# Mutational analysis of a nanobody designed against a molybdopterin synthase subunit

The starting design was a nanobody (VHH) set against a surface of strands, loops and helix on the molybdopterin synthase sulfur carrier subunit from Aquificota. All structures and binding effects were computed rather than measured.

Target sequence: MKVKVLYFSSLKDRIKKSQEVIDIKEKTTVGEFIKILKERYPELEKNFDNVMIAVNEEYASSDQVLKEGDTVAIIPPVSGG

Starting nanobody: QVQLQESGGGLVQPGGSLRLSCAASGSTDGIDLEGWYRQVPGKERELVATIHVDGRTFFADSARGRFTISRGNAKNTVYLQMNNLKPEDTAVYYCWSMEYTPTDETTWGQGTQVTVSS

A model of the two together, with the target as the first chain:
């Protein structure tokens, strides 16, 4: 099944893409999807730690199951303060 | 460098509305994401809403259908419109911005108090 990934800020800068379509197995969870991204970009493994994920404009937990045609936004952690 | 100034907080009755504003100044051309967190004393911060420079928005489930995030055209100002407010929305609301850099340079506002009480 296919999902569209959106990258922002440092991820967009490092990957050199604002978005891409990735083919994944059915019943892939958000947490499993982050592991797939770490394998795809091993030099960015730490950059995918503690990201906030939105699926179709709503923040999602790691347990949420992705569906065909979902848009998955990878929001870097908002730190500091 | 970026500076953020929040406004619009206050005391409101349940069911009421407030509009929070976050005005960004300084070197704002590099901002990629902006948004709002809220914090109830003694609890972890909750990410409420995010807006991208291209206009895409993302929301917590608790904000869906009640809150809207938007950006003013020429003013570098982000708004959080909060409708049908409930006592559990009582918190300090912080705006934040994140720059399009390899290090996700992040700036926070000072916070504005929202109190929903009869």
């Amino acid at each position: 099944m296919k999902v569209k990934v959106l990258y922002f800020s440092s991820l967009k800068d490092r990957i050199k893409k604002s978005q891409e379509v990735i083919d994944i197995k059915e019943k892939t969870t958000v947490g499993e999807f982050i592991k797939i991204l770490k394998e795809r970009y091993p030099e960015l493994e730490k950059n995918f730690d503690n990201v906030m994920i939105a699926v179709n404009e709503e923040y999602a937990s790691s347990d949420q199951v992705l569906k065909e045609g979902d848009t998955v936004a990878i929001i870097p952690p908002v730190s500091g303060g | 460098q970026v500076q953020l100034q929040e406004s619009g907080g206050g005391l409101v009755q349940p069911g009421g509305s407030l509009r929070l504003s976050c005005a960004a100044s300084g070197s704002t051309d590099g901002i990629d994401l902006e948004g709002w967190y809220r914090q109830v004393p003694g609890k972890e911060r909750e990410l409420v809403a995010t807006i991208h420079v291209d206009g895409r928005t993302f929301f917590a489930d608790s904000a869906r259908g009640r809150f809207t995030i938007s950006r003013g055209n020429a003013k570098n100002t982000v708004y959080l419109q909060m409708n049908n407010l409930k006592p559990e929305d009582t918190a300090v609301y912080y705006c934040w911005s994140m720059e399009y850099t390899p290090t996700d340079e992040t700036t926070w506002g000072q916070g504005t108090q929202v109190t929903v009480s009869s």

Numbering is sequential along each chain, and residues belong to the nanobody unless assigned to the target. In CDR1, Asp32 bonded to target Ser9 and Lys12. CDR2 ran alongside target Glu57 and Tyr59, while CDR3 met target Ser10 and Pro76. Framework residues, including Tyr37 and Trp108, contacted the target's C-terminal tail. Each design was compared with the current lead, initially this nanobody.

## H52I/R56F

When H52I/R56F was modeled, the complex was destabilized, and the pair was dropped. In CDR2, Ile52 kept the histidine's contact with target Phe8, and Phe56 still lay against target Leu6 while removing a positive charge near target Lys4. Elsewhere, hydrogen bonds to target Ser9 were rearranged, Thr50 lost a backbone bond to target Tyr59, and Phe58 left target Phe8. These shifts may have outweighed any relief of repulsion.

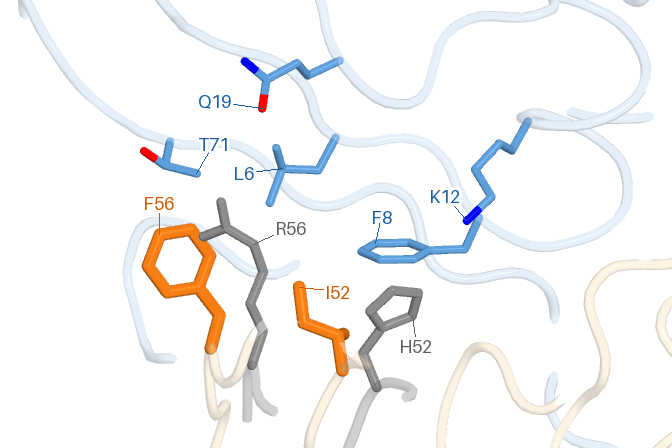
H52I/R56F, with old side chains in gray, new ones in orange and target residues, including Leu6 and Phe8, in blue. Here and below, any dashes link polar atoms that lie close in one sampled model; the text goes by what most predictions agree on, which may be fewer bonds.

## D32Q/L33W

The D32Q/L33W variant was predicted to be a far weaker binder than the current lead and was discarded. Asp32 had hydrogen-bonded to target Ser9 and formed a salt bridge with target Lys12, while Leu33 rested on target Phe8. The variant could not be placed reliably. Loss of the charge, the bulk of tryptophan, or both may have been responsible.

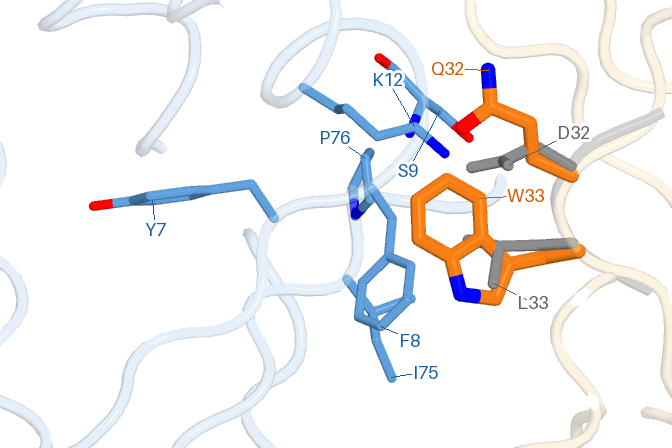
D32Q/L33W overlaid on the earlier pose, near target Phe8, Ser9 and Lys12.

## D104Q

D104Q was a large loss for predicted binding, so aspartate was retained. This CDR3 residue had hydrogen-bonded to both the backbone and side chain of target Ser10 and touched target Pro76. With glutamine, no dependable binding mode emerged, suggesting that a longer, neutral amide could not replace the compact carboxylate.

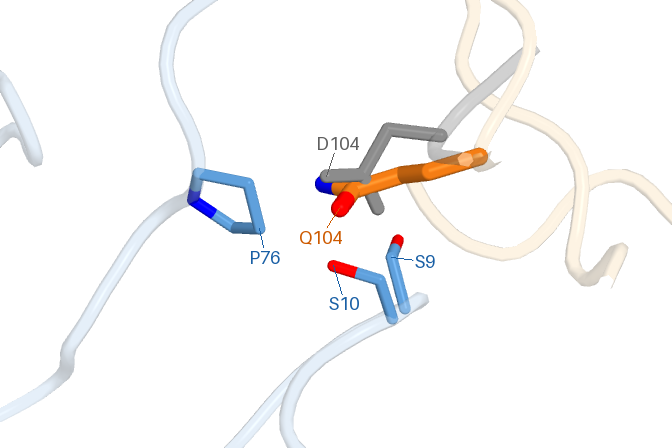
D104Q overlaid on the earlier pose, near target Ser9, Ser10 and Pro76.

## F58M/D104S

Introducing F58M/D104S left the current lead as by far the better predicted binder. Phe58 in CDR2 had nestled among target Phe8, Ala54, Glu57, Tyr59, Ala73 and Ile75, a largely hydrophobic patch. Methionine lacks its flat ring, and serine lacks the charge and reach that Asp104 brought to target Ser10. Either could have mattered, but the variant's placement was too uncertain to assign contacts.

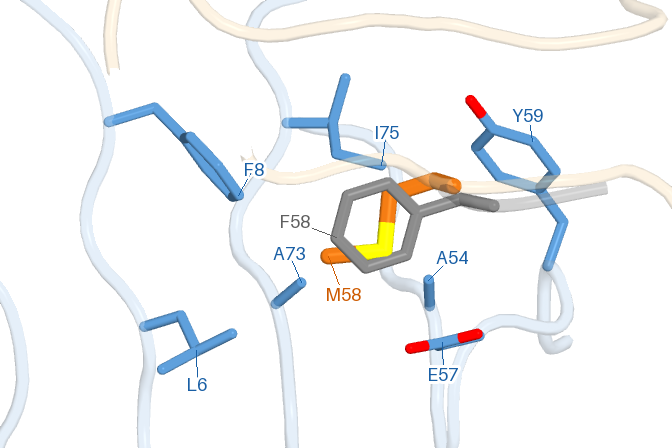
F58M among target residues including Phe8, Ala54, Tyr59 and Ile75.

## T57R/F58I

Variant T57R/F58I showed a large loss of predicted affinity and was set aside. Thr57 had only grazed target Glu57, whereas Phe58 was extensively engaged. A poor fit of branched isoleucine in the ring's place is therefore plausible, although no trustworthy complex was obtained and the arginine's effect was not isolated.

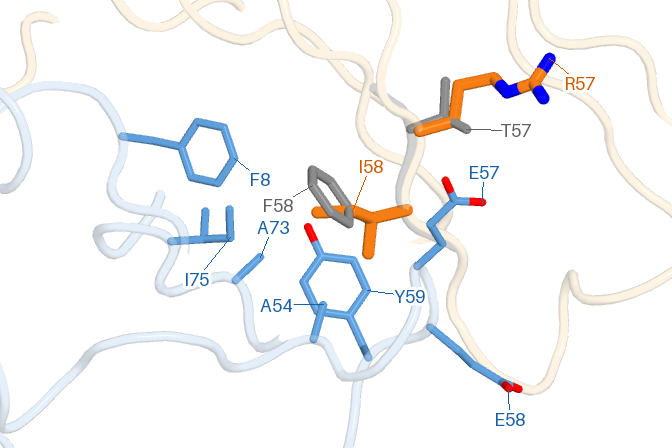
T57R/F58I with target residues including Ala54, Glu57, Glu58 and Tyr59.

## L33S/E99Q

On evaluation, L33S/E99Q was predicted to bind far more weakly than the current lead, which was kept. Serine removed the hydrophobic side chain that had met target Phe8, while Glu99 in CDR3 had only marginal contact with target Ser9. Lost CDR1 packing is one possible cause, but the new interface could not be defined.

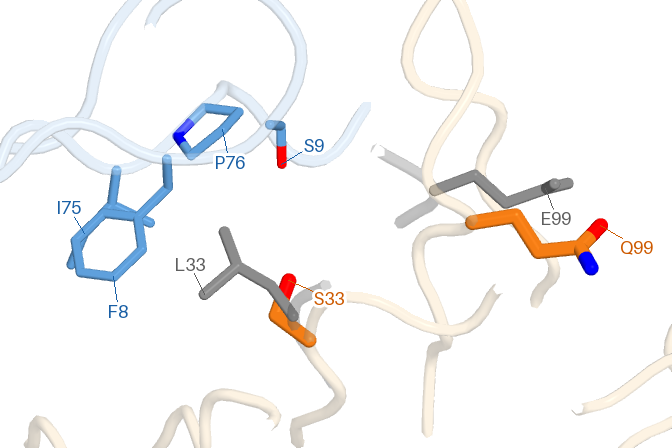
L33S/E99Q near target Phe8, Ser9, Ile75 and Pro76.

## F59V/T106S

When F59V/T106S was modeled, the complex was strongly destabilized, and neither mutation was kept. Phe59 in CDR2 had formed backbone-to-backbone hydrogen bonds with target Glu57 and Tyr59, and Thr106 in CDR3 had just brushed target Val78 and Ser79. The variant had no well-defined placement. Since valine could in principle make the same bonds, the contacts did not explain the result.

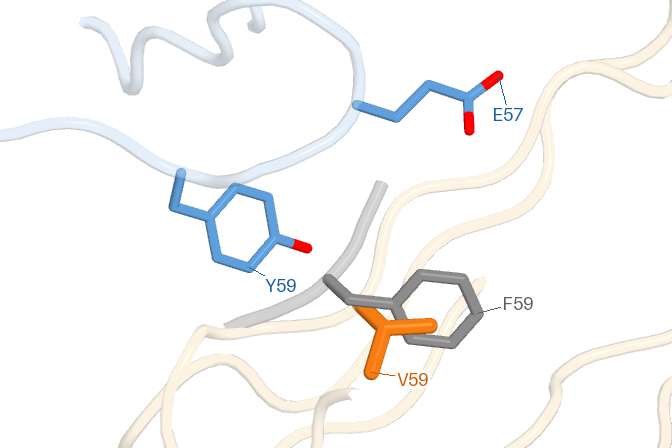
F59V overlaid on the earlier pose, beside target Glu57 and Tyr59.

## F59N/Y100S

The F59N/Y100S variant was a stronger predicted binder and became the current lead. Asn59 preserved the backbone bonds to target Glu57 and Tyr59. In CDR3, Tyr100 had lain against target Ser9, Lys12 and Asp13, whereas Ser100 scarcely reached the first two. Ala60 packing and a Thr50 backbone bond to target Tyr59 were lost, but Asp61 also no longer sat near the like-charged target Glu58. Reduced repulsion may have helped, though neither mutation could be credited alone.

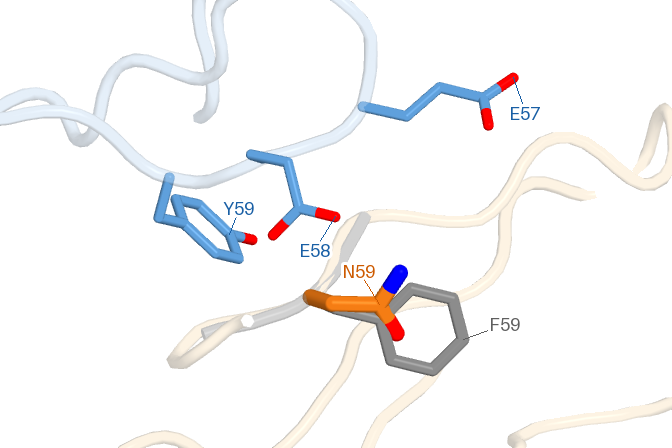
F59N beside target Glu57, Glu58 and Tyr59.

## D32Q/F58Y

D32Q/F58Y was a large loss for computed binding and was not adopted. Glutamine again removed the charge that paired with target Lys12, and tyrosine added a hydroxyl to the ring occupying the target's hydrophobic patch. Burying a polar group without a partner can be costly, but with no reliable model of this complex, both explanations remained tentative.

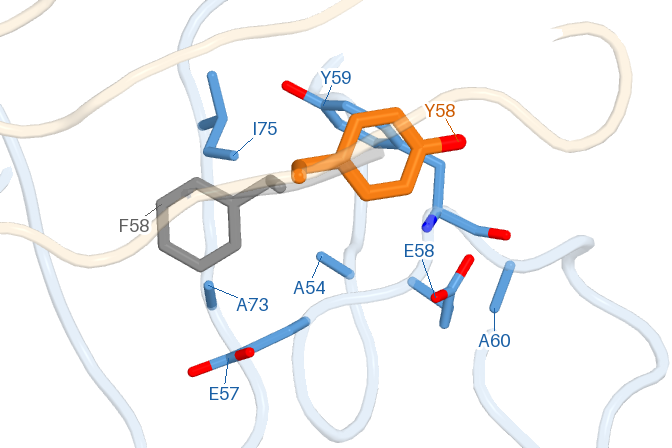
F58Y overlaid on the earlier pose, near target Ala54, Tyr59, Ala73 and Ile75.

## N59F/M98R

With N59F/M98R, the current lead remained much the better predicted binder. The restored Phe59 kept the backbone bonds. Met98 in CDR3 had contacted target Ser9, Pro76 and Val78; Arg98 retained packing only with the proline and hydrogen-bonded to the backbone of target Pro76 and Pro77. The Asp32 salt bridge disappeared, as did the contacts of Leu33 with target Phe8 and Tyr37 with target Val78. A charged group may have suited this nonpolar surface poorly, although the reversion could also have contributed.

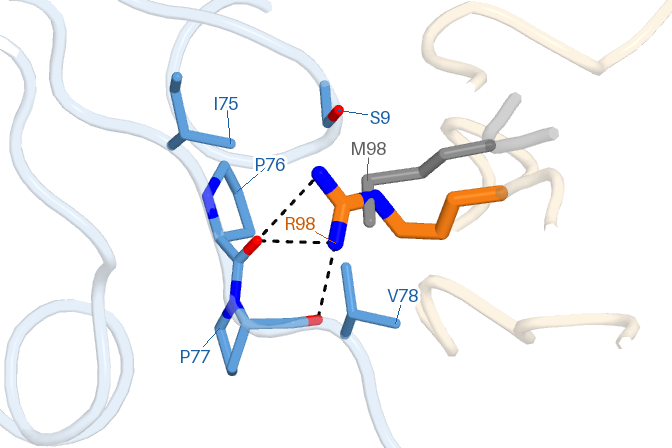
M98R near target Ser9, Pro76, Pro77 and Val78.

## F58H/N59L

Variant F58H/N59L gave a steep fall in predicted affinity and was discarded. His58 touched target Ala54 and Tyr59 and bonded to the backbone of target Asn56, but lacked the phenylalanine's contacts with target Phe8, Glu57, Ala73 and Ile75. Leu59 kept the backbone bond to target Glu57 only. The smaller, more polar ring probably filled the patch less well, and the reduced backbone pairing may have added to the cost.

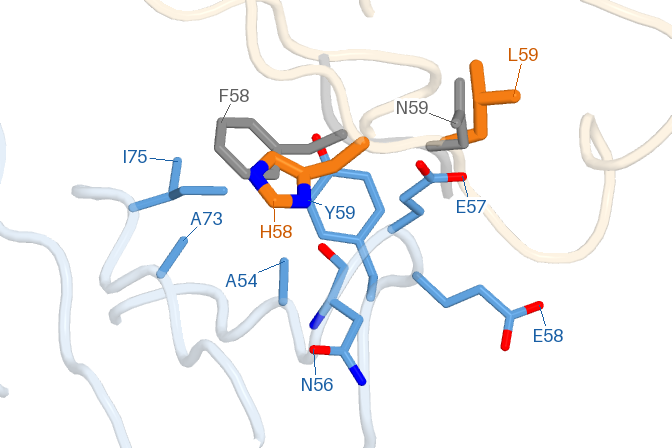
F58H/N59L near target Ala54, Asn56, Glu57 and Tyr59.

## T50A

When evaluated, T50A was predicted to bind far more weakly than the current lead, so threonine stayed. Thr50 in CDR2 had both hydrogen-bonded to and rested against target Tyr59, which alanine hardly reached. This single mutation suggested that the hydroxyl, the close fit, or both were important.

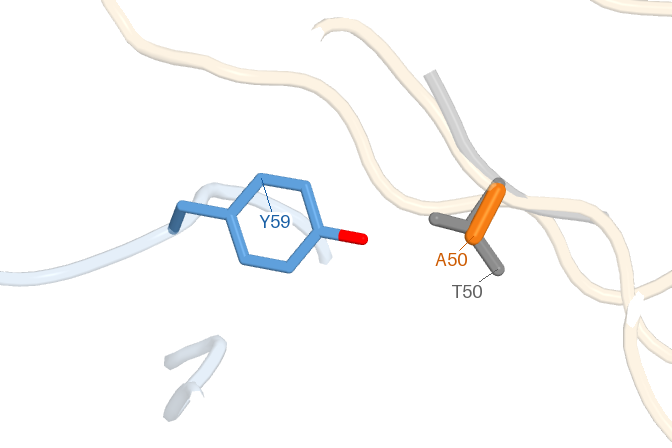
T50A beside target Tyr59.

## D54G

When D54G was modeled, the complex was stabilized, and this design became the current lead. Neither residue at this CDR2 position made persistent contact with the target, but nearby Arg56 gained packing and a salt bridge with target Glu57. The effect was presumably indirect: removing a negative charge or loosening the loop may have freed the arginine to engage.

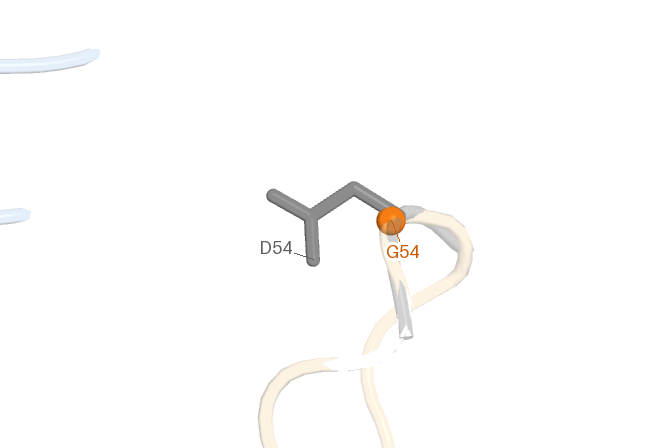
D54G, with no target residue close enough to be drawn.

## P102M

The P102M variant was about equal to the current lead in predicted binding and was not carried forward. Pro102 in CDR3 had skimmed target Ser10 and Asp13, whereas Met102 leaned on target Arg14 and made a backbone hydrogen bond to it. Any benefit may have been offset by losing proline's rigidity.

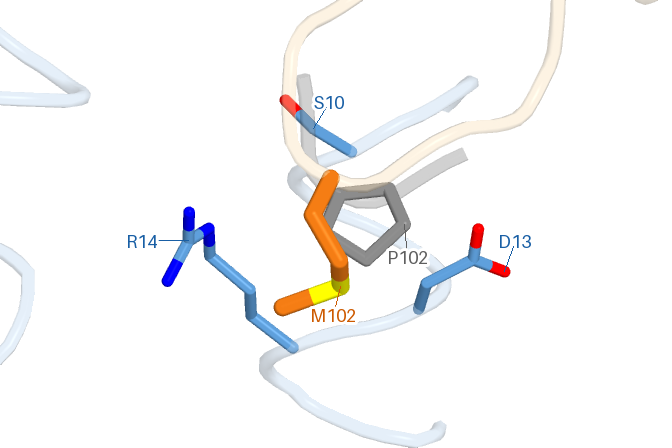
P102M near target Ser10, Asp13 and Arg14.

## M98I

M98I was a gain for predicted binding and joined the current lead. Isoleucine gave up contact with target Ser9 but kept target Pro76 and Val78, and Leu33 replaced Asp104 against that proline. A compact, branched hydrophobic side chain apparently suited this nonpolar stretch better than flexible methionine.

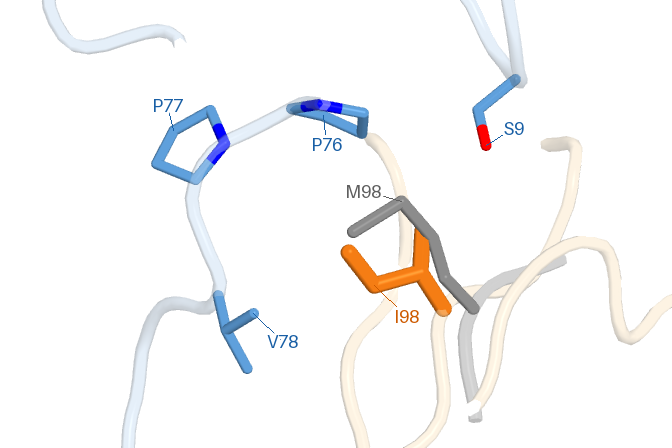
M98I near target Ser9, Pro76, Pro77 and Val78.

## D104L

Introducing D104L left the current lead as the far better predicted binder. Leucine cannot reproduce the aspartate's side-chain hydrogen bonds to target Ser10, and no credible binding arrangement was found. Together with the glutamine and serine designs, this pointed to a need for a short carboxylate.

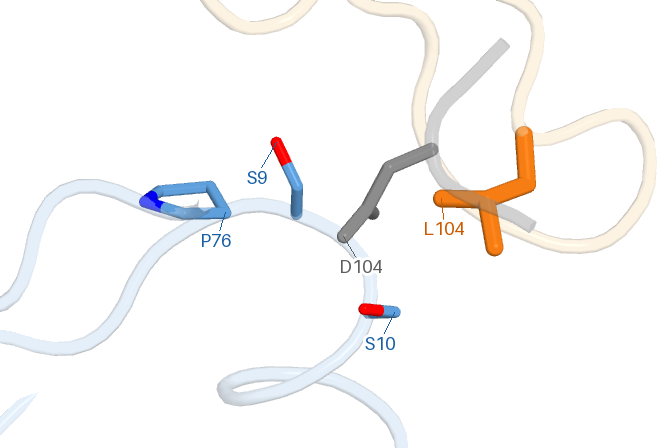
D104L near target Ser9, Ser10 and Pro76.

## Combined mutations and target preferences

The best design overall carried D54G/F59N/M98I/Y100S. It was predicted to bind far better than the starting nanobody, with a confidently modeled interface in which Ser100 hydrogen-bonded to target Asp13.

Final nanobody: QVQLQESGGGLVQPGGSLRLSCAASGSTDGIDLEGWYRQVPGKERELVATIHVGGRTFNADSARGRFTISRGNAKNTVYLQMNNLKPEDTAVYYCWSIESTPTDETTWGQGTQVTVSS

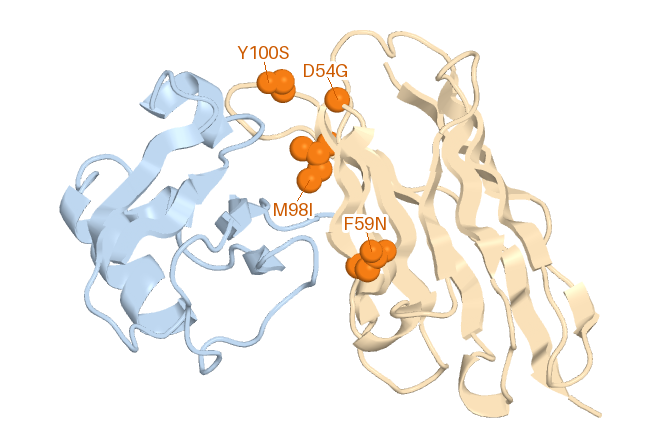
The whole final complex, with the target in pale blue, the nanobody in pale orange and the mutated side chains as orange spheres.

The predictions favored hydrophobic packing flanked by specific polar contacts. Single mutations gave the clearest support to Thr50 against target Tyr59, Asp104 at target Ser10, nonpolar Ile98 on target Pro76 and Val78, and Gly54 just outside the interface. Paired mutations, less conclusively, favored phenylalanine at 58 in the hydrophobic patch, aspartate at 32 beside target Lys12, leucine at 33 on target Phe8, and Asn59 together with Ser100, with the backbone pairing at 59 intact. The framework contacts with the target's tail persisted but were not tested by mutation. The models argued against replacing Asp104, trimming Thr50, altering the Phe58 ring, neutralizing Asp32 or placing arginine at 98, and new hydrogen bonds alone did not ensure better predicted binding.